# Side-chain changes in a minibinder against a bacterial GerMN domain protein

The target is a GerMN domain-containing protein from bacteria, and the sequence used may be only one domain of it. Its site combines aromatic and polar side chains on strands, a hydrophobic patch on helices, and neighbouring loops.

Target sequence: MGEMVQKANKPVSSARICLLSILCLFLWTGCEDSNSPKTVARGDQAHSEKSPDRIIVHLYFSDSDNSFLISEERSLSARIRPEALGFQIMNALLEGPKQTLERTIPEGTLLRGFYILQNHTAYVDLSREIREHHPGGAKSELMTIYSIVNSLILNIPEIETVKILVEGKEETTLAGHVDLRFPFRANMLFVR

Starting design, a 63-residue minibinder: QEEEEKDYKEMYKFMKKMLKKHGSGKSSKSVKSHALKIFRYYKRHGLDPEDFKEFLEDYLENQ

Here is the predicted structure of the unmutated complex.
């Protein structure tokens, strides 16, 4: 267990953060032929298409039993930088599911900031409602956390871990149970 | 290392076979994109490919 985590951290976290982040961004956006002519043909190419480029992301919300995270599709703009995409993902999560799934983040929670650092950690700064309106309990706290973490990491390859802040500060726990002092990796045991 | 690469290559082939059986179309394209994102995460972090197989089978069954 620890050896695999150390191996995964070592190649990504130490030597290549700045360069790999930039290159991954170009490679990712390269699927849309974004390498060279978009700045030159900005008006003409956008005008010749019927709709803007879109990407499909998969947001993770709770099932009715609060046991698993189930994906729900969203269509977002493909031109958005990774931080802008993360901002959109977080706002969509805060809005909640559009179909039969259940919310994982208390209503009224606001996104205060979203940043991706050079070490591939995304910082998500949320308003106090994430704690104050949380139903509590270890299971519900984990569902809230991994809804956020999995929705970011699995859709944005530049993100390896997610750090959650509340009102700009590190909190010891989310709502009494789950430790927030360390960044999180995706947790695939919840994903169905 | 060599054994792990063989396992992910076999799982990638399994994934492509399952996705081909799932079908084509716009919603099928989104399903393929999601499965591929999950697979890349498993491979990048050295996660157990058998766990990915279980995810994929459940995911496609509910699509």
């Amino acid at each position: 267990m620890g050896e695999m985590v150390q191996k995964a951290n070592k190649p990504v976290s130490s030597a290549r953060i700045c360069l790999l982040s930039i290159l991954c961004l170009f490679l990712w956006t390269g699927c849309e032929d974004s390498n060279s002519p978009k700045t030159v043909a900005r008006g003409d190419q956008a005008h010749s298409e019927k709709s803007p480029d879109r990407i499909i992301v998969h947001l993770y919300f709770s099932d009715s039993d609060n046991s698993f995270l189930i994906s729900e599709e969203r269509s977002l703009s493909a031109r958005i930088r990774p931080e802008a995409l993360g901002f959109q993902i977080m706002n969509a999560l805060l809005e909640g599911p559009k179909q039969t799934l259940e919310r994982t983040i208390p209503e009224g929670t606001l996104l205060r900031g979203f940043y991706i650092l050079q070490n591939h950690t995304a910082y998500v700064d949320l308003s106090r409602e994430i704690r104050e309106h949380h139903p509590g309990g270890a299971k519900s706290e984990l569902m809230t956390i991994y809804s956020i973490v999995n929705s970011l990491i699995l859709n944005i390859p530049e993100i390896e871990t997610v750090k959650i802040l509340v009102e700009g500060k590190e909190e010891t726990t989310l709502a009494g149970h789950v430790d927030l002092r360390f960044p999180f990796r995706a947790n695939m045991l919840f994903v169905r | 290392q060599e054994e792990e690469e063989k396992d992910y290559k076999e799982m990638y082939k399994f994934m492509k076979k399952m996705l081909k059986k799932h079908g084509s179309g716009k919603s099928s394209k989104s399903v393929k994109s999601h499965a591929l994102k999950i697979f890349r995460y498993y491979k990048r972090h050295g996660l157990d490919p058998e766990d990915f197989k279980e995810f994929l089978e459940d995911y496609l069954e509910n699509q």

Nothing here is measured in an assay: all structures and effects on binding are computed predictions.

At the start, the binder's second helix runs from the target's strand residues His58 and Tyr60 across the patch formed by Ile153, Leu154 and Met188. Its third helix meets the target's C-terminal Val191 and Arg192. Each variant is made from the best design so far and compared with it.

## 1. Tyr41→Ser and Asp58→Glu

Changing Tyr41→Ser in the binder's second helix and Asp58→Glu in its third gives a far poorer predicted binder. Tyr41 lies against target Ile153, Leu154, Ala186 and Met188 and hydrogen-bonds to the Ala186 backbone, while Asp58 forms a salt bridge with target Arg192. The variant cannot be placed reliably. Glutamate keeps the charge, so the missing ring is the likelier cause, though the changes are not separated.

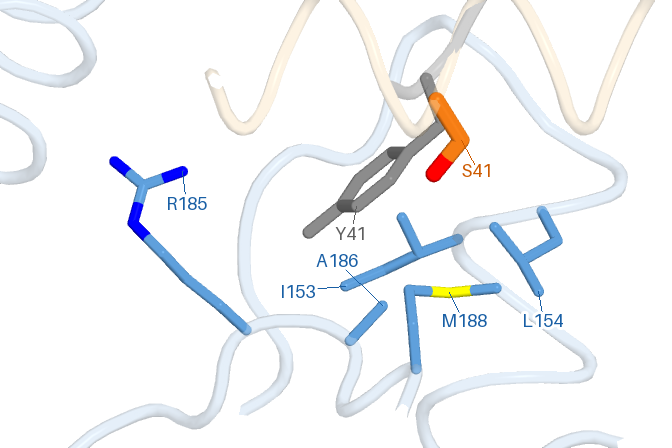
Tyr41→Ser laid onto the earlier pose, with the old side chain gray, the new one orange, and target residues including Leu154, Ala186 and Met188 blue. Only one of the repeated predictions is pictured each time, with dashes for its possible hydrogen bonds; the text follows the consensus of the predictions, so the two can differ.

## 2. His34→Asp

With His34→Asp, in the second helix, the design ranks worse. The histidine rests against target His58 and Tyr60 and hydrogen-bonds to the latter. No dependable pose emerges for aspartate, which is short, charged and probably a poor partner for these rings.

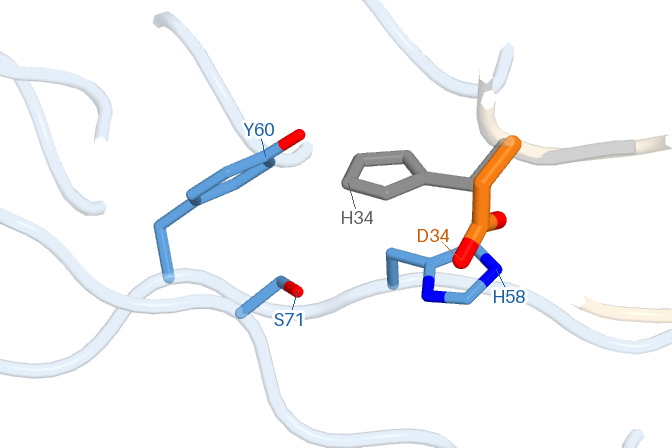
His34→Asp overlaid on the earlier pose, beside target His58, Tyr60 and Ser71.

## 3. His34→Arg

His34→Arg brings a large predicted loss. Arginine can donate hydrogen bonds, but its long, flexible chain may not reproduce histidine's compact fit against target His58 and Tyr60, and its own contacts are uncertain. Neither charge serves as a substitute.

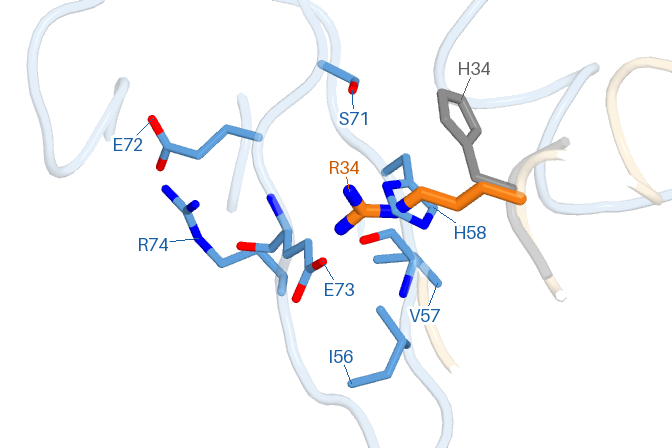
His34→Arg on the earlier pose, near target His58, Ser71 and Glu73.

## 4. Tyr41→Ala

The Tyr41→Ala variant is expected to be a weaker binder. Alanine suits a helix, but a methyl group can neither cover the target's hydrophobic patch nor hydrogen-bond to Ala186. That plausibly explains why the binder has no settled position.

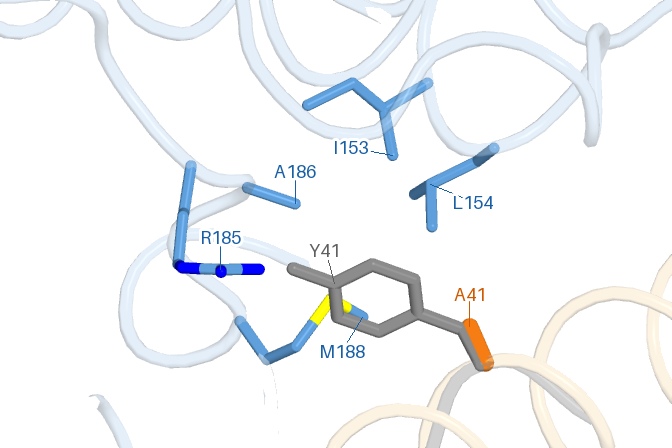
Tyr41→Ala superimposed on the earlier pose, facing target Ile153, Leu154, Ala186 and Met188.

## 5. Tyr42→Arg and Arg44→Met

Together, Tyr42→Arg and Arg44→Met in the second helix rank worse. Tyr42 leans on target Met188, whereas Arg44 only grazes target Pro157 and Ile159. A charge beside the methionine may be unfavorable, but with paired changes and an uncertain pose, neither can be singled out.

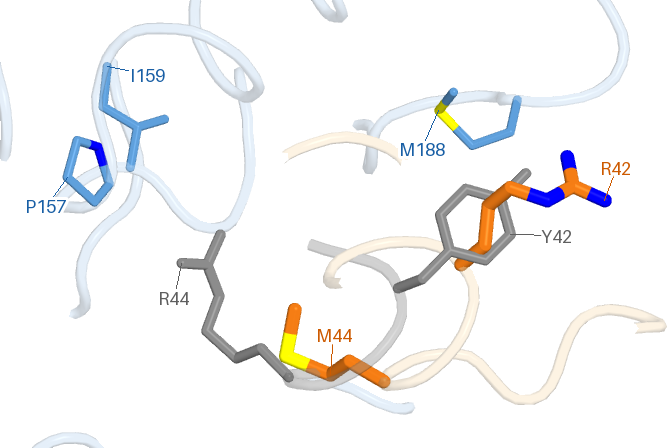
Tyr42→Arg and Arg44→Met with target Pro157, Ile159 and Met188.

## 6. His34→Phe and Tyr59→Arg

Pairing His34→Phe with Tyr59→Arg, in the third helix, makes a much poorer predicted binder. Phenylalanine keeps a ring but cannot hydrogen-bond to target Tyr60. Binder Tyr59 has only marginal contact with target His58 and Ser71, which points toward position 34 as the cause, although no trustworthy pose confirms it.

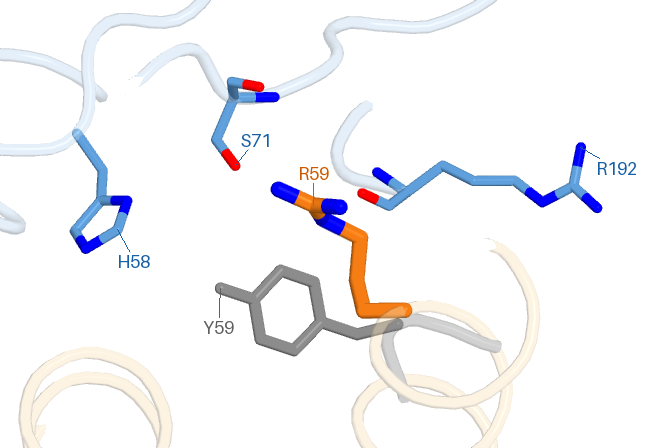
Tyr59→Arg laid onto the earlier pose, near target His58, Ser71 and Arg192.

## 7. His34→Asn and Lys37→Tyr

The variant carrying His34→Asn and, a helical turn away, Lys37→Tyr ranks far worse. Lys37 merely brushes target Ile56, Leu154 and Asn155, and the new contacts are unresolved. Asparagine offers hydrogen bonding without histidine's ring, while tyrosine adds bulk; either could be responsible.

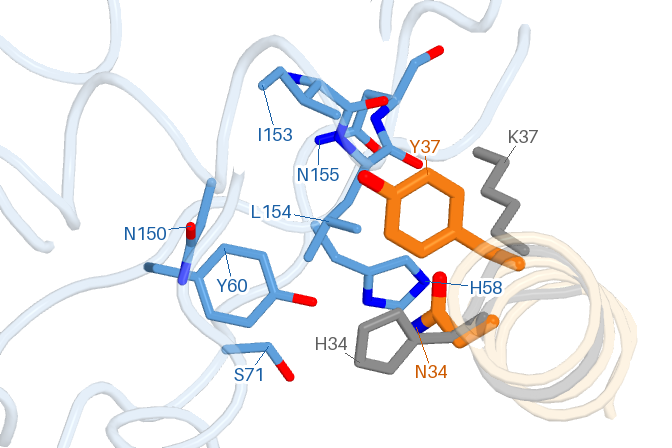
Lys37→Tyr and His34→Asn on the earlier pose, with target His58, Tyr60, Leu154 and Asn155.

## 8. Tyr42→Ile

A large predicted loss follows Tyr42→Ile. The ring that meets target Met188 is gone, and the binder finds no convincing placement. Methionine often associates with aromatic faces, which a branched aliphatic side chain may imitate poorly.

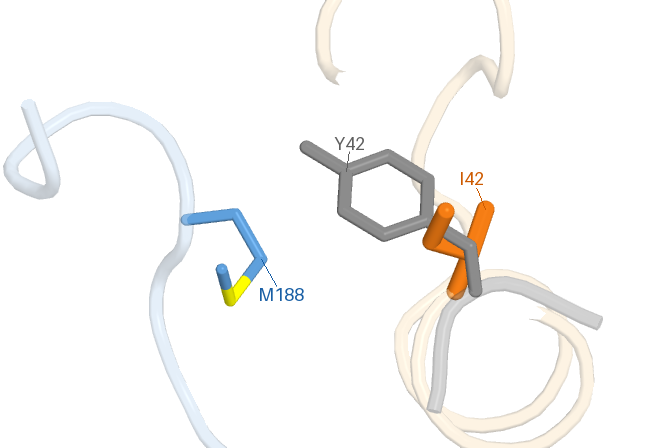
Tyr42→Ile overlaid on the earlier pose, next to target Met188.

## 9. Tyr41→Ile

Tyr41→Ile is expected to give a much weaker binder. Its pose is uncertain, but hydrophobicity alone appears insufficient here. Like serine and alanine, isoleucine lacks tyrosine's broad face and its reach to the backbone of target Ala186.

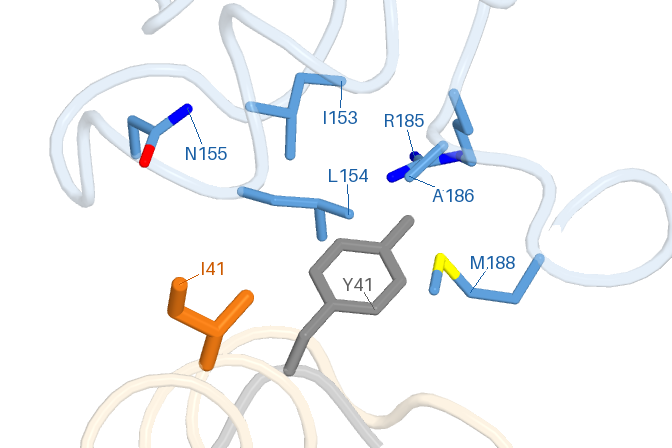
Tyr41→Ile among target Ile153, Leu154, Ala186 and Met188.

## 10. Ile38→Thr

With Ile38→Thr, in the second helix, the design ranks far worse. Isoleucine nestles against target Leu154 and Met188. Threonine keeps the branching but is smaller and polar, presumably a poor match for this patch, and the variant has no reliable pose.

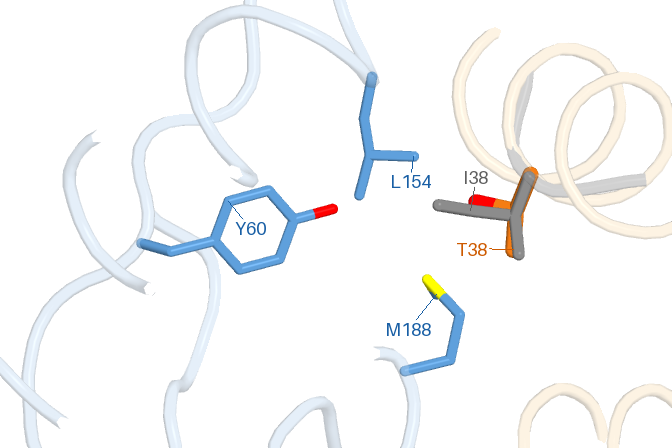
Ile38→Thr on the earlier pose, beside target Tyr60, Leu154 and Met188.

## 11. His34→Gly

His34→Gly yields a far poorer predicted binder. No side chain remains to meet target His58 and Tyr60, and the binder's placement becomes doubtful. Glycine may also loosen the helix.

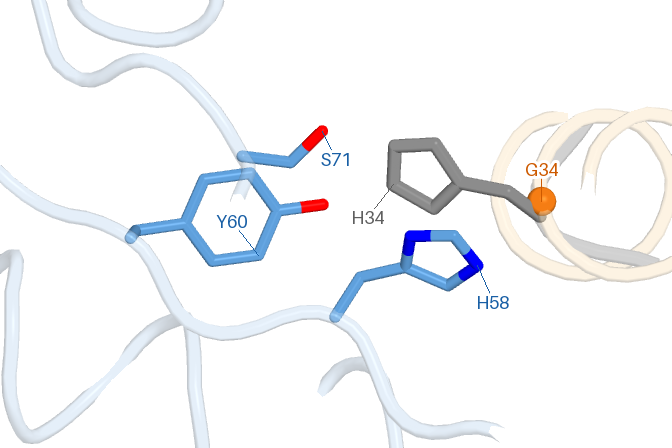
His34→Gly superimposed on the earlier pose, with target His58, Tyr60 and Ser71.

## 12. Tyr42→Leu

The Tyr42→Leu variant ranks far worse. Whether leucine reaches target Met188 cannot be established. Because leucine suits helices well, the loss it shares with isoleucine more likely reflects the missing tyrosine than a disturbed helix.

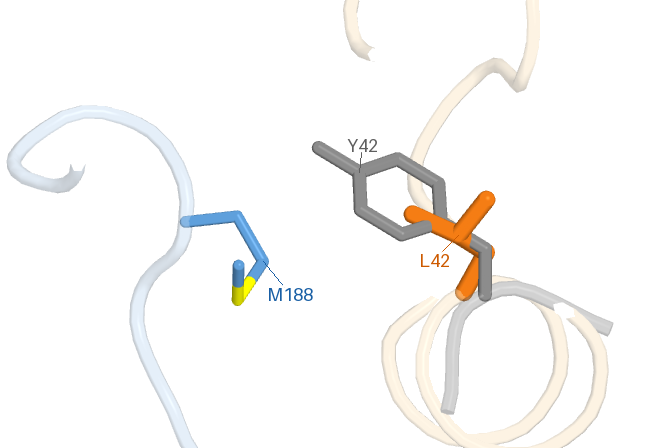
Tyr42→Leu laid onto the earlier pose, by target Met188.

## 13. His34→Phe

On its own, His34→Phe produces a large predicted loss. The pose is again unreliable, even with binder Tyr59 intact. Taken together, the replacements suggest that target His58 and Tyr60 favor a partner combining a compact ring with hydrogen bonding. The starting design remains the best design so far.

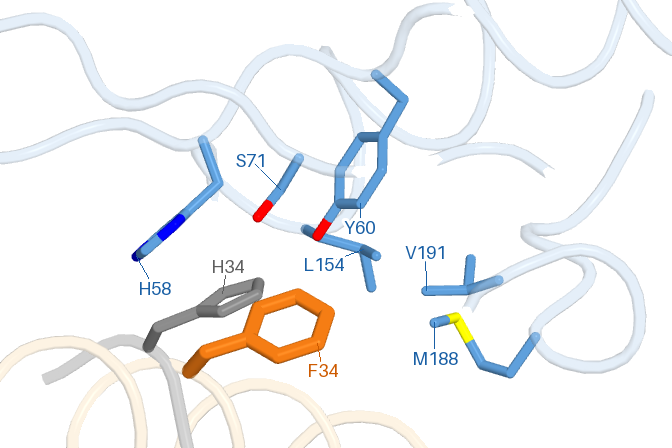
His34→Phe with target residues including His58, Tyr60 and Ser71.

## 14. His45→Lys

His45→Lys, in the second helix, produces a large predicted gain and is carried forward. Histidine's hydrogen bond to target Arg185 disappears, and lysine only skims target Ile159 and Glu160. Attraction to the glutamate may help, but these faint contacts hardly explain the result.

The pose also shifts. Binder Ser33 now hydrogen-bonds to target His58, Lys37 settles against target Leu154, and Arg44 hydrogen-bonds to the backbone of target Ile153. Meanwhile, binder Ile38 and Tyr41 lose their packing against Leu154, as does Tyr42 against Met188. The benefit may come from this reseating as a whole.

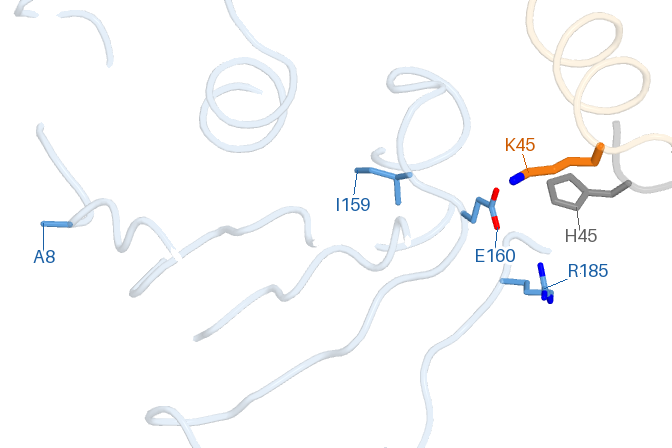
His45→Lys with target Ile159, Glu160 and Arg185.

## 15. Lys43→Tyr and Phe55→Trp

Adding Lys43→Tyr in the second helix and Phe55→Trp in the third gives a better predicted binder, and both changes are kept. Lys43 has no consistent partner, whereas tyrosine reaches target Leu20. Tryptophan retains phenylalanine's contacts with target Met188 and Val191 and adds a hydrogen bond to the Val191 backbone, as its ring NH allows.

The binder moves again: Lys37 packs against and hydrogen-bonds to target Asn155, Tyr41 regains target Leu154, and Arg44 loses its bond to target Ile153. Either change, or both, could account for the improvement.

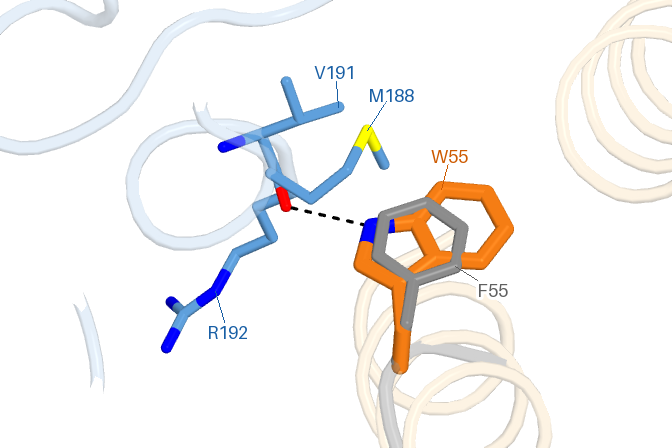
Phe55→Trp, with the old binder laid onto the new pose, beside target Met188, Val191 and Arg192.

## 16. Lys37→Leu

Lys37→Leu, in the second helix, ranks better and is retained. Leucine contacts the same target residues, His58, Leu154 and Asn155, without lysine's hydrogen bond to Asn155. It probably fills this space without the cost of partly burying a charge. In the shifted pose, binder Arg44 recovers its bond to the target Ile153 backbone, and binder Asn62 no longer rests against target Arg192.

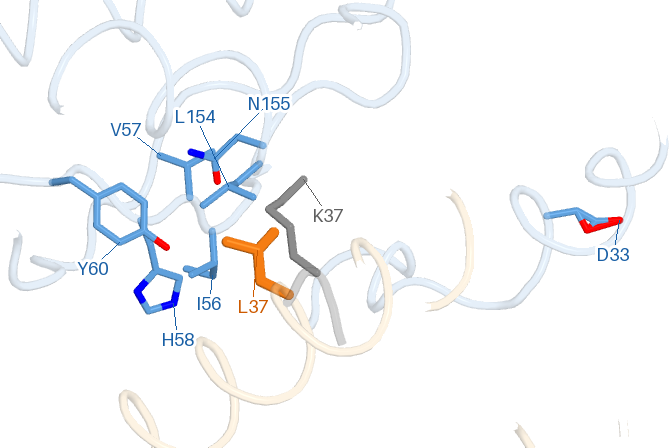
Lys37→Leu with target residues including His58, Leu154 and Asn155.

## The resulting design and the target's preferences

The best design overall is variant 16, which carries Lys37→Leu, Lys43→Tyr, His45→Lys and Phe55→Trp. It ranks far better than the start and has a confidently modelled interface.

Final sequence: QEEEEKDYKEMYKFMKKMLKKHGSGKSSKSVKSHALLIFRYYYRKGLDPEDFKEWLEDYLENQ

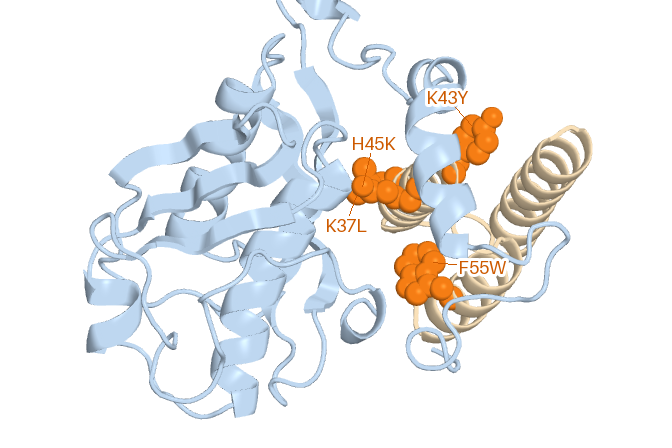
The whole final complex, with the target pale blue, the binder pale orange, and side chains that differ from the start as orange spheres.

The predictions favor a second helix with histidine at 34 against target His58 and Tyr60, aliphatic residues at 37 and 38 against target Leu154, and tyrosines at 41 and 42 around target Met188. Polar contacts flank this core, from binder Ser33 to target His58 and from binder Arg44 to the target Ile153 backbone. Lysine is favored over histidine at 45, though it is not a main contact.

On the third helix, Trp55 covers target Met188 and Val191, while Asp58 and Tyr59 engage target Arg192 by charge and packing. Tryptophan's advantage is seen only together with Tyr43, which is not among the final design's main contacts.

The predictions argue against charged, purely hydrophobic or absent side chains in place of His34, small or aliphatic replacements for Tyr41, aliphatic ones for Tyr42, and a polar threonine at 38.